# Nanobody replacements against a PepSY domain-containing protein

The target is a PepSY domain-containing protein from Nitrobacteraceae.

Target sequence: MKSLLLFVALVFALPSWASADTPGKDWMTAQQVTEKLRSLGYTEVRELEADDGHWEADVVKDGRIFEVHVDPHSGALTKNEPKH

Starting nanobody (both chains are numbered sequentially): QVQLVESGGGVVQPGRSLRLSCAASGSIGRVIMGGWYRQAPGKQRELVASIFVGDGNTNYADSVKGRFTISRDNSKNTMYLQMNSLKPEDTAVYYCYAFFAFINSDGREIFGDYWGQGTQVTVSS

Computed backbone of the complex, before any changes:
């Protein structure tokens, strides 16, 4: 007598709280971040977006493009590197 | 891609008026806020006036409050700065500014700003 075992996998569709690619409720706004970057001497802000738990942008200073990461609570720059 | 073009600058005597215009053209994005900044020789660029598209809320630098008025004409995609009672200390290059939002192909909001080339305003006796 051969028993057929049916495995029914219950897949809980957890709410997909994805990585922090969406600004948090208590984050600095995109406008506040842009104003902060301007106060630091950056003359243009490009492609500012929430990504990987921070604000991320390409910015211009002295005619050069930099990639910056901005802490969404303090506004501190956590990355500031020239772009290739 | 948005392009901002200023016009209306020039040389005027103290007490006179000028009207600056900023026409936006190019790629479509959602304008969140527009503004005018100025930079005098040896000084940092400073906000003069701003206007939010949604509620029409305006801000002015204390030095221009009551003399300057920012406005928009949505039908022409144009922003204006009316400058009355001009003083020598208003002498600067004036830049129009816009803050935009776009939705990329992933449905995420991406923000950016754009600046005009600047127009010279000189107030001299």
């Amino acid at each position: 007598m051969k028993s057929l075992l049916l495995f029914v996998a219950l897949v809980f569709a957890l709410p997909s709280w994805a990585s922090a690619d969406t600004p948090g409720k208590d984050w600095m706004t995109a406008q506040q971040v842009t104003e902060k970057l301007r106060s630091l001497g950056y003359t243009e802000v490009r492609e500012l977006e929430a990504d990987d738990g921070h604000w991320e942008a390409d910015v211009v200073k002295d005619g050069r493009i930099f990639e910056v990461h901005v802490d969404p609570h303090s506004g501190a720059l956590t990355k500031n590197e020239p772009k290739h | 891609q948005v392009q901002l073009v200023e016009s209306g600058g020039g040389v005027v005597q103290p007490g006179r008026s000028l009207r600056l215009s900023c026409a936006a053209s190019g790629s479509i994005g959602r304008v969140i806020m527009g503004g005018w900044y100025r930079q005098a020789p040896g000084k940092q660029r400073e906000l003069v006036a701003s206007i939010f598209v949604g509620d029409g809320n305006t801000n002015y630098a204390d030095s221009v409050k009551g003399r300057f008025t920012i406005s928009r004409d949505n039908s022409k995609n144009t922003m204006y700065l009316q400058m009355n009672s001009l003083k020598p200390e208003d002498t600067a290059v004036y830049y129009c500014y816009a803050f935009f939002a776009f939705i990329n192909s992933d449905g995420r909001e991406i923000f950016g700003d754009y600046w005009g080339q600047g127009t010279q305003v000189t107030v001299s006796s």

Every structure and binding effect described here is computed, not measured.

## Gly112Ser

Is Gly112Ser, in the binder's CDR3 loop, likely to harm binding? No, it is likely beneficial. Glycine only grazes target Val45, whereas serine donates a hydrogen bond to the backbone of target Glu47. That added anchor, perhaps helped by a less flexible loop, may explain the gain. This variant becomes the running best.

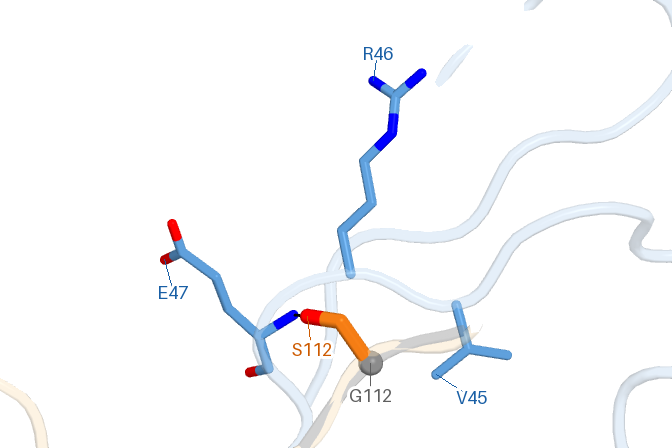
Gly112Ser beside target Val45, Arg46 and Glu47, with the old side chain gray, the new one orange and target residues blue. The close-ups each come from a single predicted structure, whose polar contacts are dashed; the description keeps to bonds found in a majority of the models.

## Phe111Tyr

How does Phe111Tyr, next door in CDR3, change predicted binding? It leaves it about as is. Both rings rest against target Ala30, Leu48 and Trp55, and both residues pair their backbone with target Glu47 and Leu48. The extra hydroxyl seems tolerated but finds no partner, and phenylalanine stays.

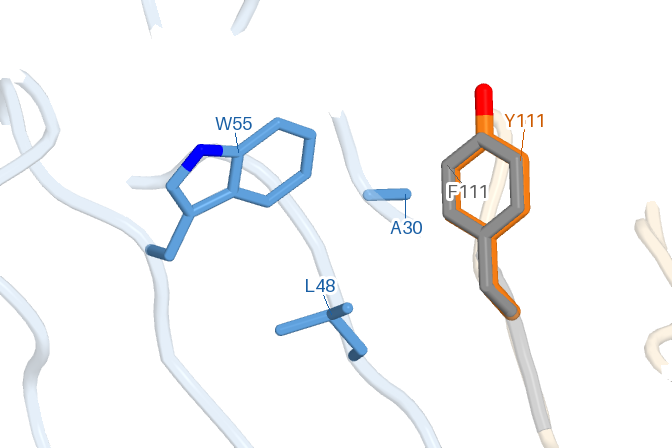
Phe111Tyr with target Ala30, Leu48 and Trp55.

## Phe111Asp

How does the Phe111Asp variant fare against the running best? It is predicted to fare far worse, with no reliable binding pose. Aspartate probably cannot replace the ring's cover over target Ala30, Leu48 and Trp55, and it brings a charge to a nonpolar patch.

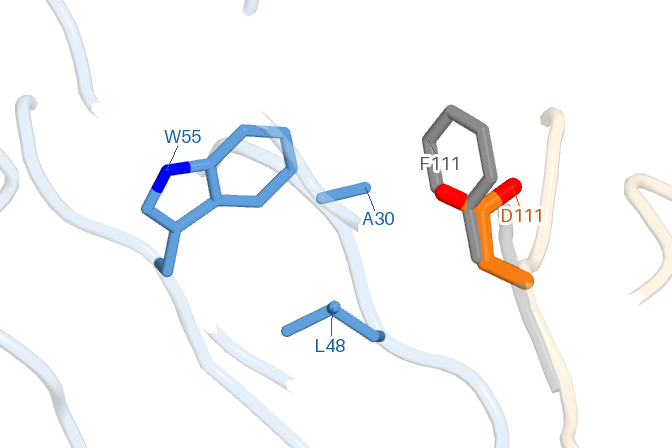
Phe111Asp laid onto the earlier design's pose, with target Ala30, Leu48 and Trp55.

## Phe99Thr

Is the Phe99Thr variant a weaker or stronger partner for the target? Much weaker, the prediction suggests. This CDR3 phenylalanine lies against Ala30, Gln31 and Thr34 on a target helix. With threonine, the complex cannot be modelled with confidence, perhaps because the side chain is too short and polar to cover that surface.

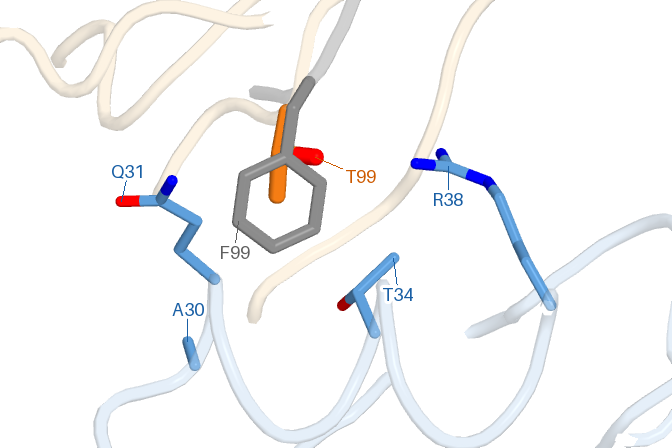
Phe99Thr with target Ala30, Gln31, Thr34 and Arg38.

## Phe99Leu

After Phe99Leu, does predicted binding go down? No, it goes up instead. Leucine keeps the contact with target Gln31 but gives up Ala30 and Thr34. Elsewhere, binder Met33 now meets target Gln31 and binder Tyr37 meets target Arg38, while binder Asp113 loses its salt bridge to Arg38.

Leucine may be small enough to let the binder settle differently against the helix, while keeping nonpolar reach that threonine lacks. It joins Ser112 in the running best.

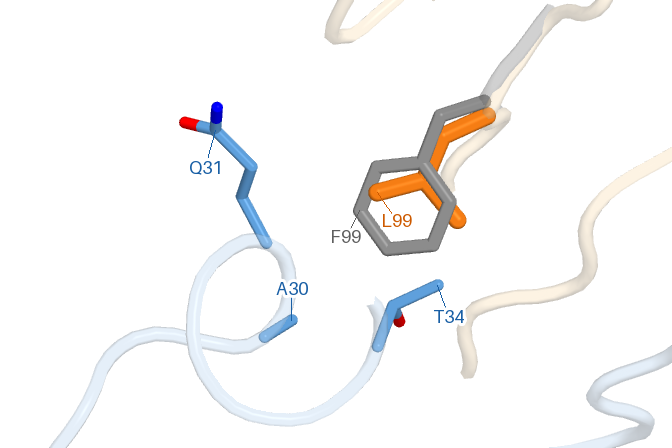
Phe99Leu with target Ala30, Gln31 and Thr34.

## Phe111Tyr with Leu99 in place

Consider Phe111Tyr on this updated design. Does it raise, lower or preserve predicted binding? It roughly preserves it. Tyrosine keeps the ring contacts with target Ala30, Leu48 and Trp55, along with the backbone pairing. Binder Leu99 also reaches target Thr34, to no clear benefit, so the running best is unchanged.

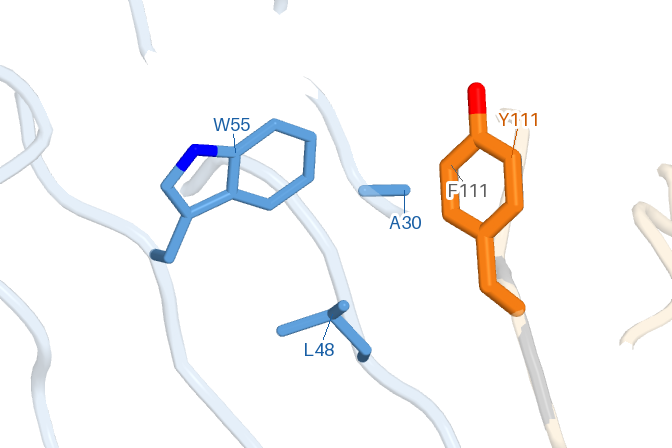
Phe111Tyr with target Ala30, Leu48 and Trp55.

## Arg108Tyr

Is Arg108Tyr, also in CDR3, likely to harm binding? Yes, it is likely very harmful. Arginine forms salt bridges with target Asp21, Glu49 and Asp51, and the tyrosine variant has no dependable pose. A neutral ring cannot balance this acidic cluster, which suggests that the positive charge matters.

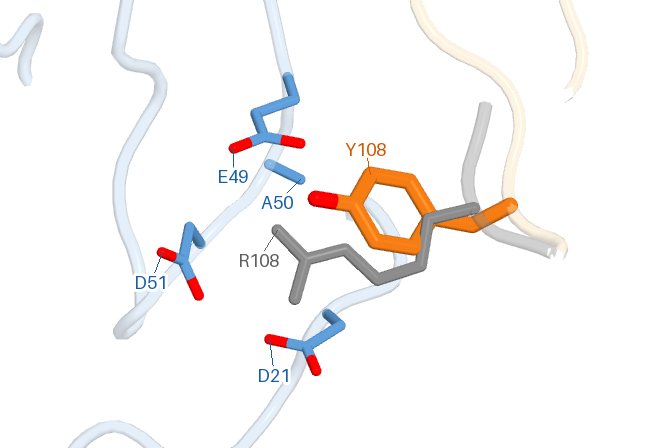
Arg108Tyr laid onto the earlier design's pose, with target Asp21, Glu49, Ala50 and Asp51.

## Asp113Gln

How does Asp113Gln change predicted binding? It erodes it severely. This CDR3 aspartate sits against Glu44 and Val45 on a target strand, and hydrogen-bonds to the Val45 backbone through both its own backbone and its side chain. Glutamine, longer and uncharged, may not reproduce that arrangement, and no trustworthy pose emerges.

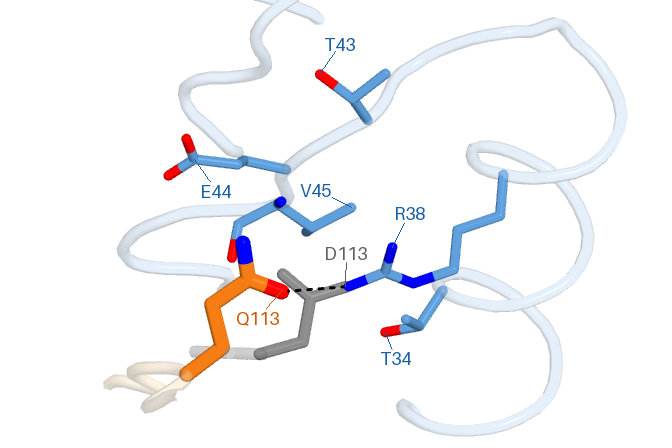
Asp113Gln with target Thr34, Arg38, Thr43, Glu44 and Val45.

## Phe111Asp with Leu99 in place

How does Phe111Asp fare against the current running best? Far worse in the prediction, as it did before. The binder again lacks a convincing pose, so Leu99 does not appear to compensate for losing the ring against target Ala30, Leu48 and Trp55.

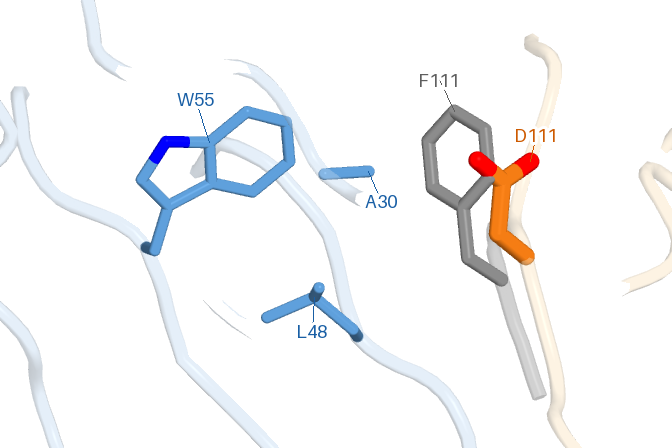
Phe111Asp laid onto the earlier design's pose, with target Ala30, Leu48 and Trp55.

## Asp113Thr

Is the Asp113Thr variant a weaker or stronger partner? Much weaker, by prediction, and its placement on the target is uncertain. Threonine is short and polar, but its branched, neutral side chain may be a poor substitute for the carboxylate that bonds to the backbone of target Val45.

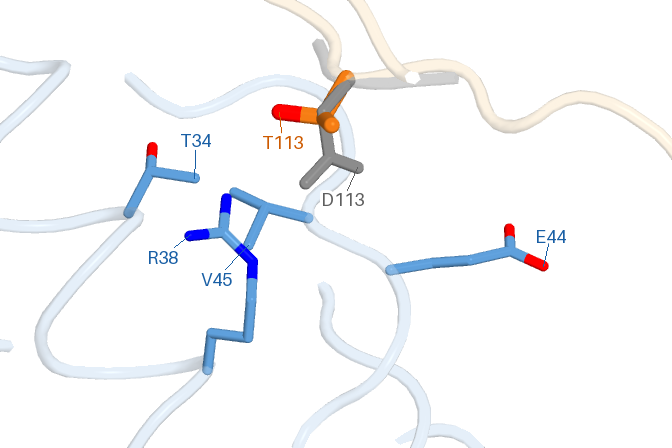
Asp113Thr laid onto the earlier design's pose, with target Thr34, Arg38, Glu44 and Val45.

## Asp113Asn

After Asp113Asn, does predicted binding go down? Yes, it drops steeply, leaving no reliable pose. Asparagine nearly matches aspartate in shape, so size alone is an unlikely explanation. All three neutral replacements point to the carboxylate, which accepts hydrogen bonds strongly beside target Val45. It may also be attracted to target Arg38 even without a direct salt bridge.

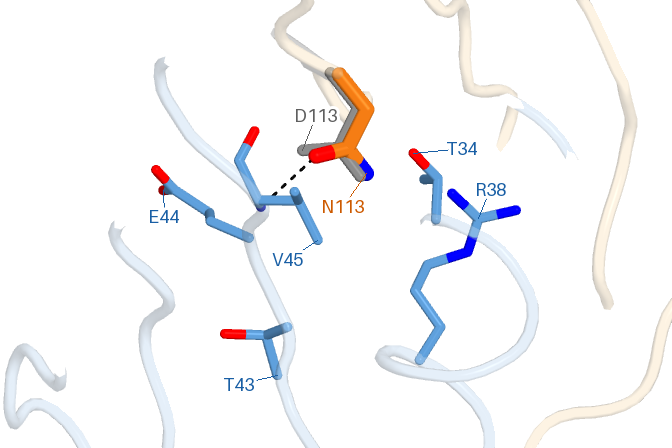
Asp113Asn with target Thr34, Arg38, Thr43, Glu44 and Val45.

## Phe111Met

Consider Phe111Met. Does it raise, lower or preserve predicted binding? It lowers it greatly. Methionine is nonpolar, yet this variant also defies confident placement. Since tyrosine is tolerated, the patch formed by target Ala30, Leu48 and Trp55 seems to need a flat, rigid ring, and hydrophobicity alone appears insufficient.

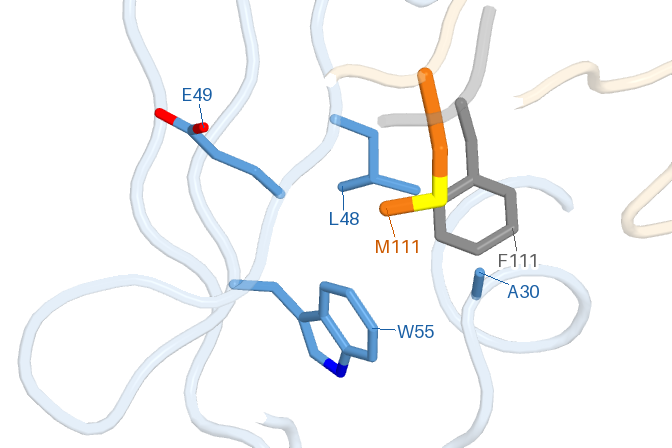
Phe111Met with target Ala30, Leu48, Glu49 and Trp55.

## Tyr97His

Is Tyr97His, at the base of CDR3, likely to harm binding? Yes, it is likely harmful. Tyrosine lies against target Arg38 and hydrogen-bonds to it, whereas the shorter histidine makes no consistent contact with the target. Binder Leu99 picks up target Thr34, but that apparently does not offset the loss. Tyrosine stays.

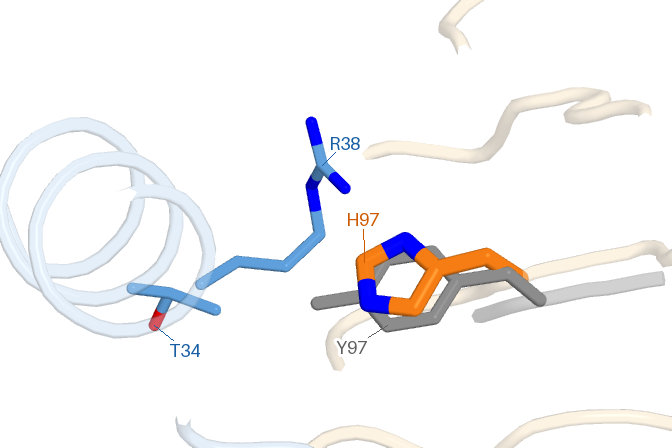
Tyr97His with target Thr34 and Arg38.

## Phe52Leu

How does Phe52Leu, in CDR2, change predicted binding? It boosts it. Leucine rests on target Gln31 just as phenylalanine does, and binder Leu99 gains contact with target Thr34. That contact also appears in variants that do not improve, so it is not enough to explain the gain. A smaller side chain may simply fit the helix better. Leu52 enters the running best.

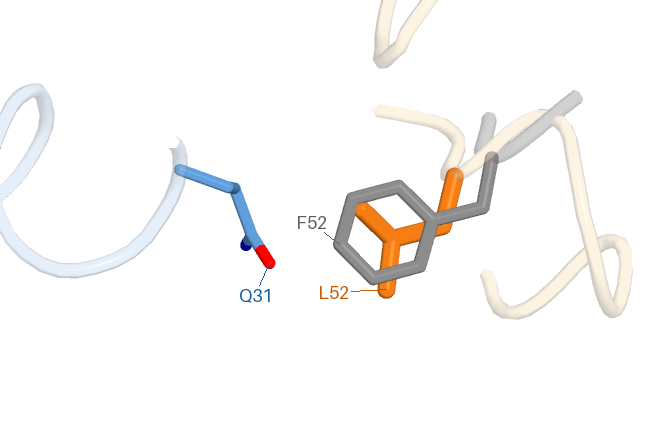
Phe52Leu with target Gln31.

## Leu52Tyr

How does the Leu52Tyr variant fare against the running best? It is predicted to fare worse. Tyrosine still touches target Gln31, so the contacts do not explain the difference. Both aromatic residues trail leucine here, which is consistent with a preference for less bulk. Leucine stays.

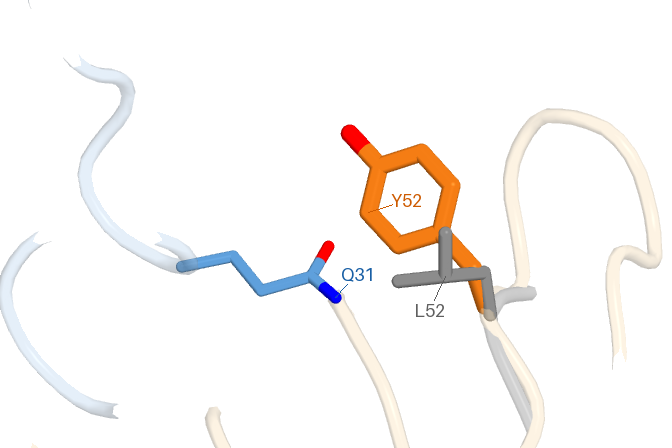
Leu52Tyr with target Gln31.

## Phe111Tyr with Leu52 and Leu99 in place

Is this Phe111Tyr variant a weaker or stronger partner? Apparently neither, according to the prediction. Once more, the ring meets target Ala30, Leu48 and Trp55, and the backbone bonds to target Glu47 and Leu48 persist. Phenylalanine is kept.

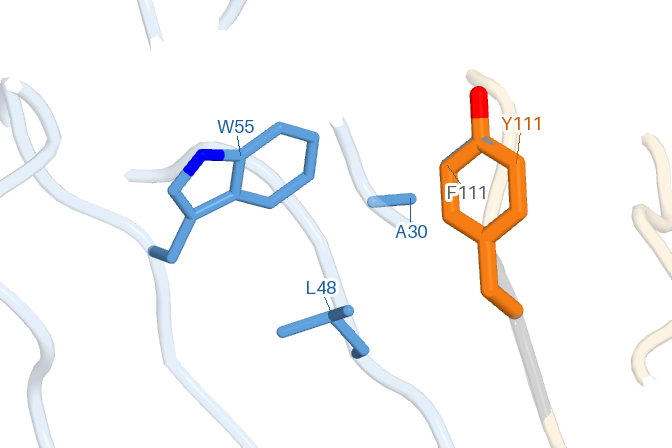
Phe111Tyr with target Ala30, Leu48 and Trp55.

## The resulting design

The overall best carries Phe52Leu, Phe99Leu and Gly112Ser. It is predicted to bind far better than the starting nanobody, and its interface is modelled with confidence.

Final sequence: QVQLVESGGGVVQPGRSLRLSCAASGSIGRVIMGGWYRQAPGKQRELVASILVGDGNTNYADSVKGRFTISRDNSKNTMYLQMNSLKPEDTAVYYCYALFAFINSDGREIFSDYWGQGTQVTVSS

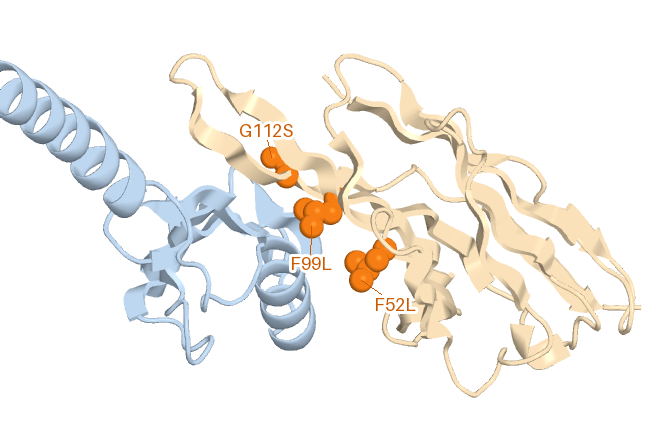
The whole final complex, with the target pale blue, the binder pale orange and side chains that differ from the start as orange spheres.

## What this target wants from a binder

The predictions favor a CDR3 that follows the target's backbone from Val45 to Leu48. They call for an aromatic ring at binder position 111, either phenylalanine or tyrosine, against target Ala30, Leu48 and Trp55. Serine at 112 and aspartate at 113 add hydrogen bonds to the target backbone, while arginine at 108 answers the acidic target residues Asp21, Glu49 and Asp51.

Along the target helix, the predictions favor medium-sized nonpolar side chains: leucine at binder positions 52 and 99, near target Gln31 and Thr34. Tyrosine is preferred at 97, where it shares target Arg38 with the framework's Tyr37. Binder Met33, Ile110 and Trp115 also touch the target, but no trial tests them or Tyr37.

The predictions argue against removing the ring at 111, neutralizing 108 or 113, shortening 97 to histidine, placing threonine at 99, or using bulky aromatics at 52.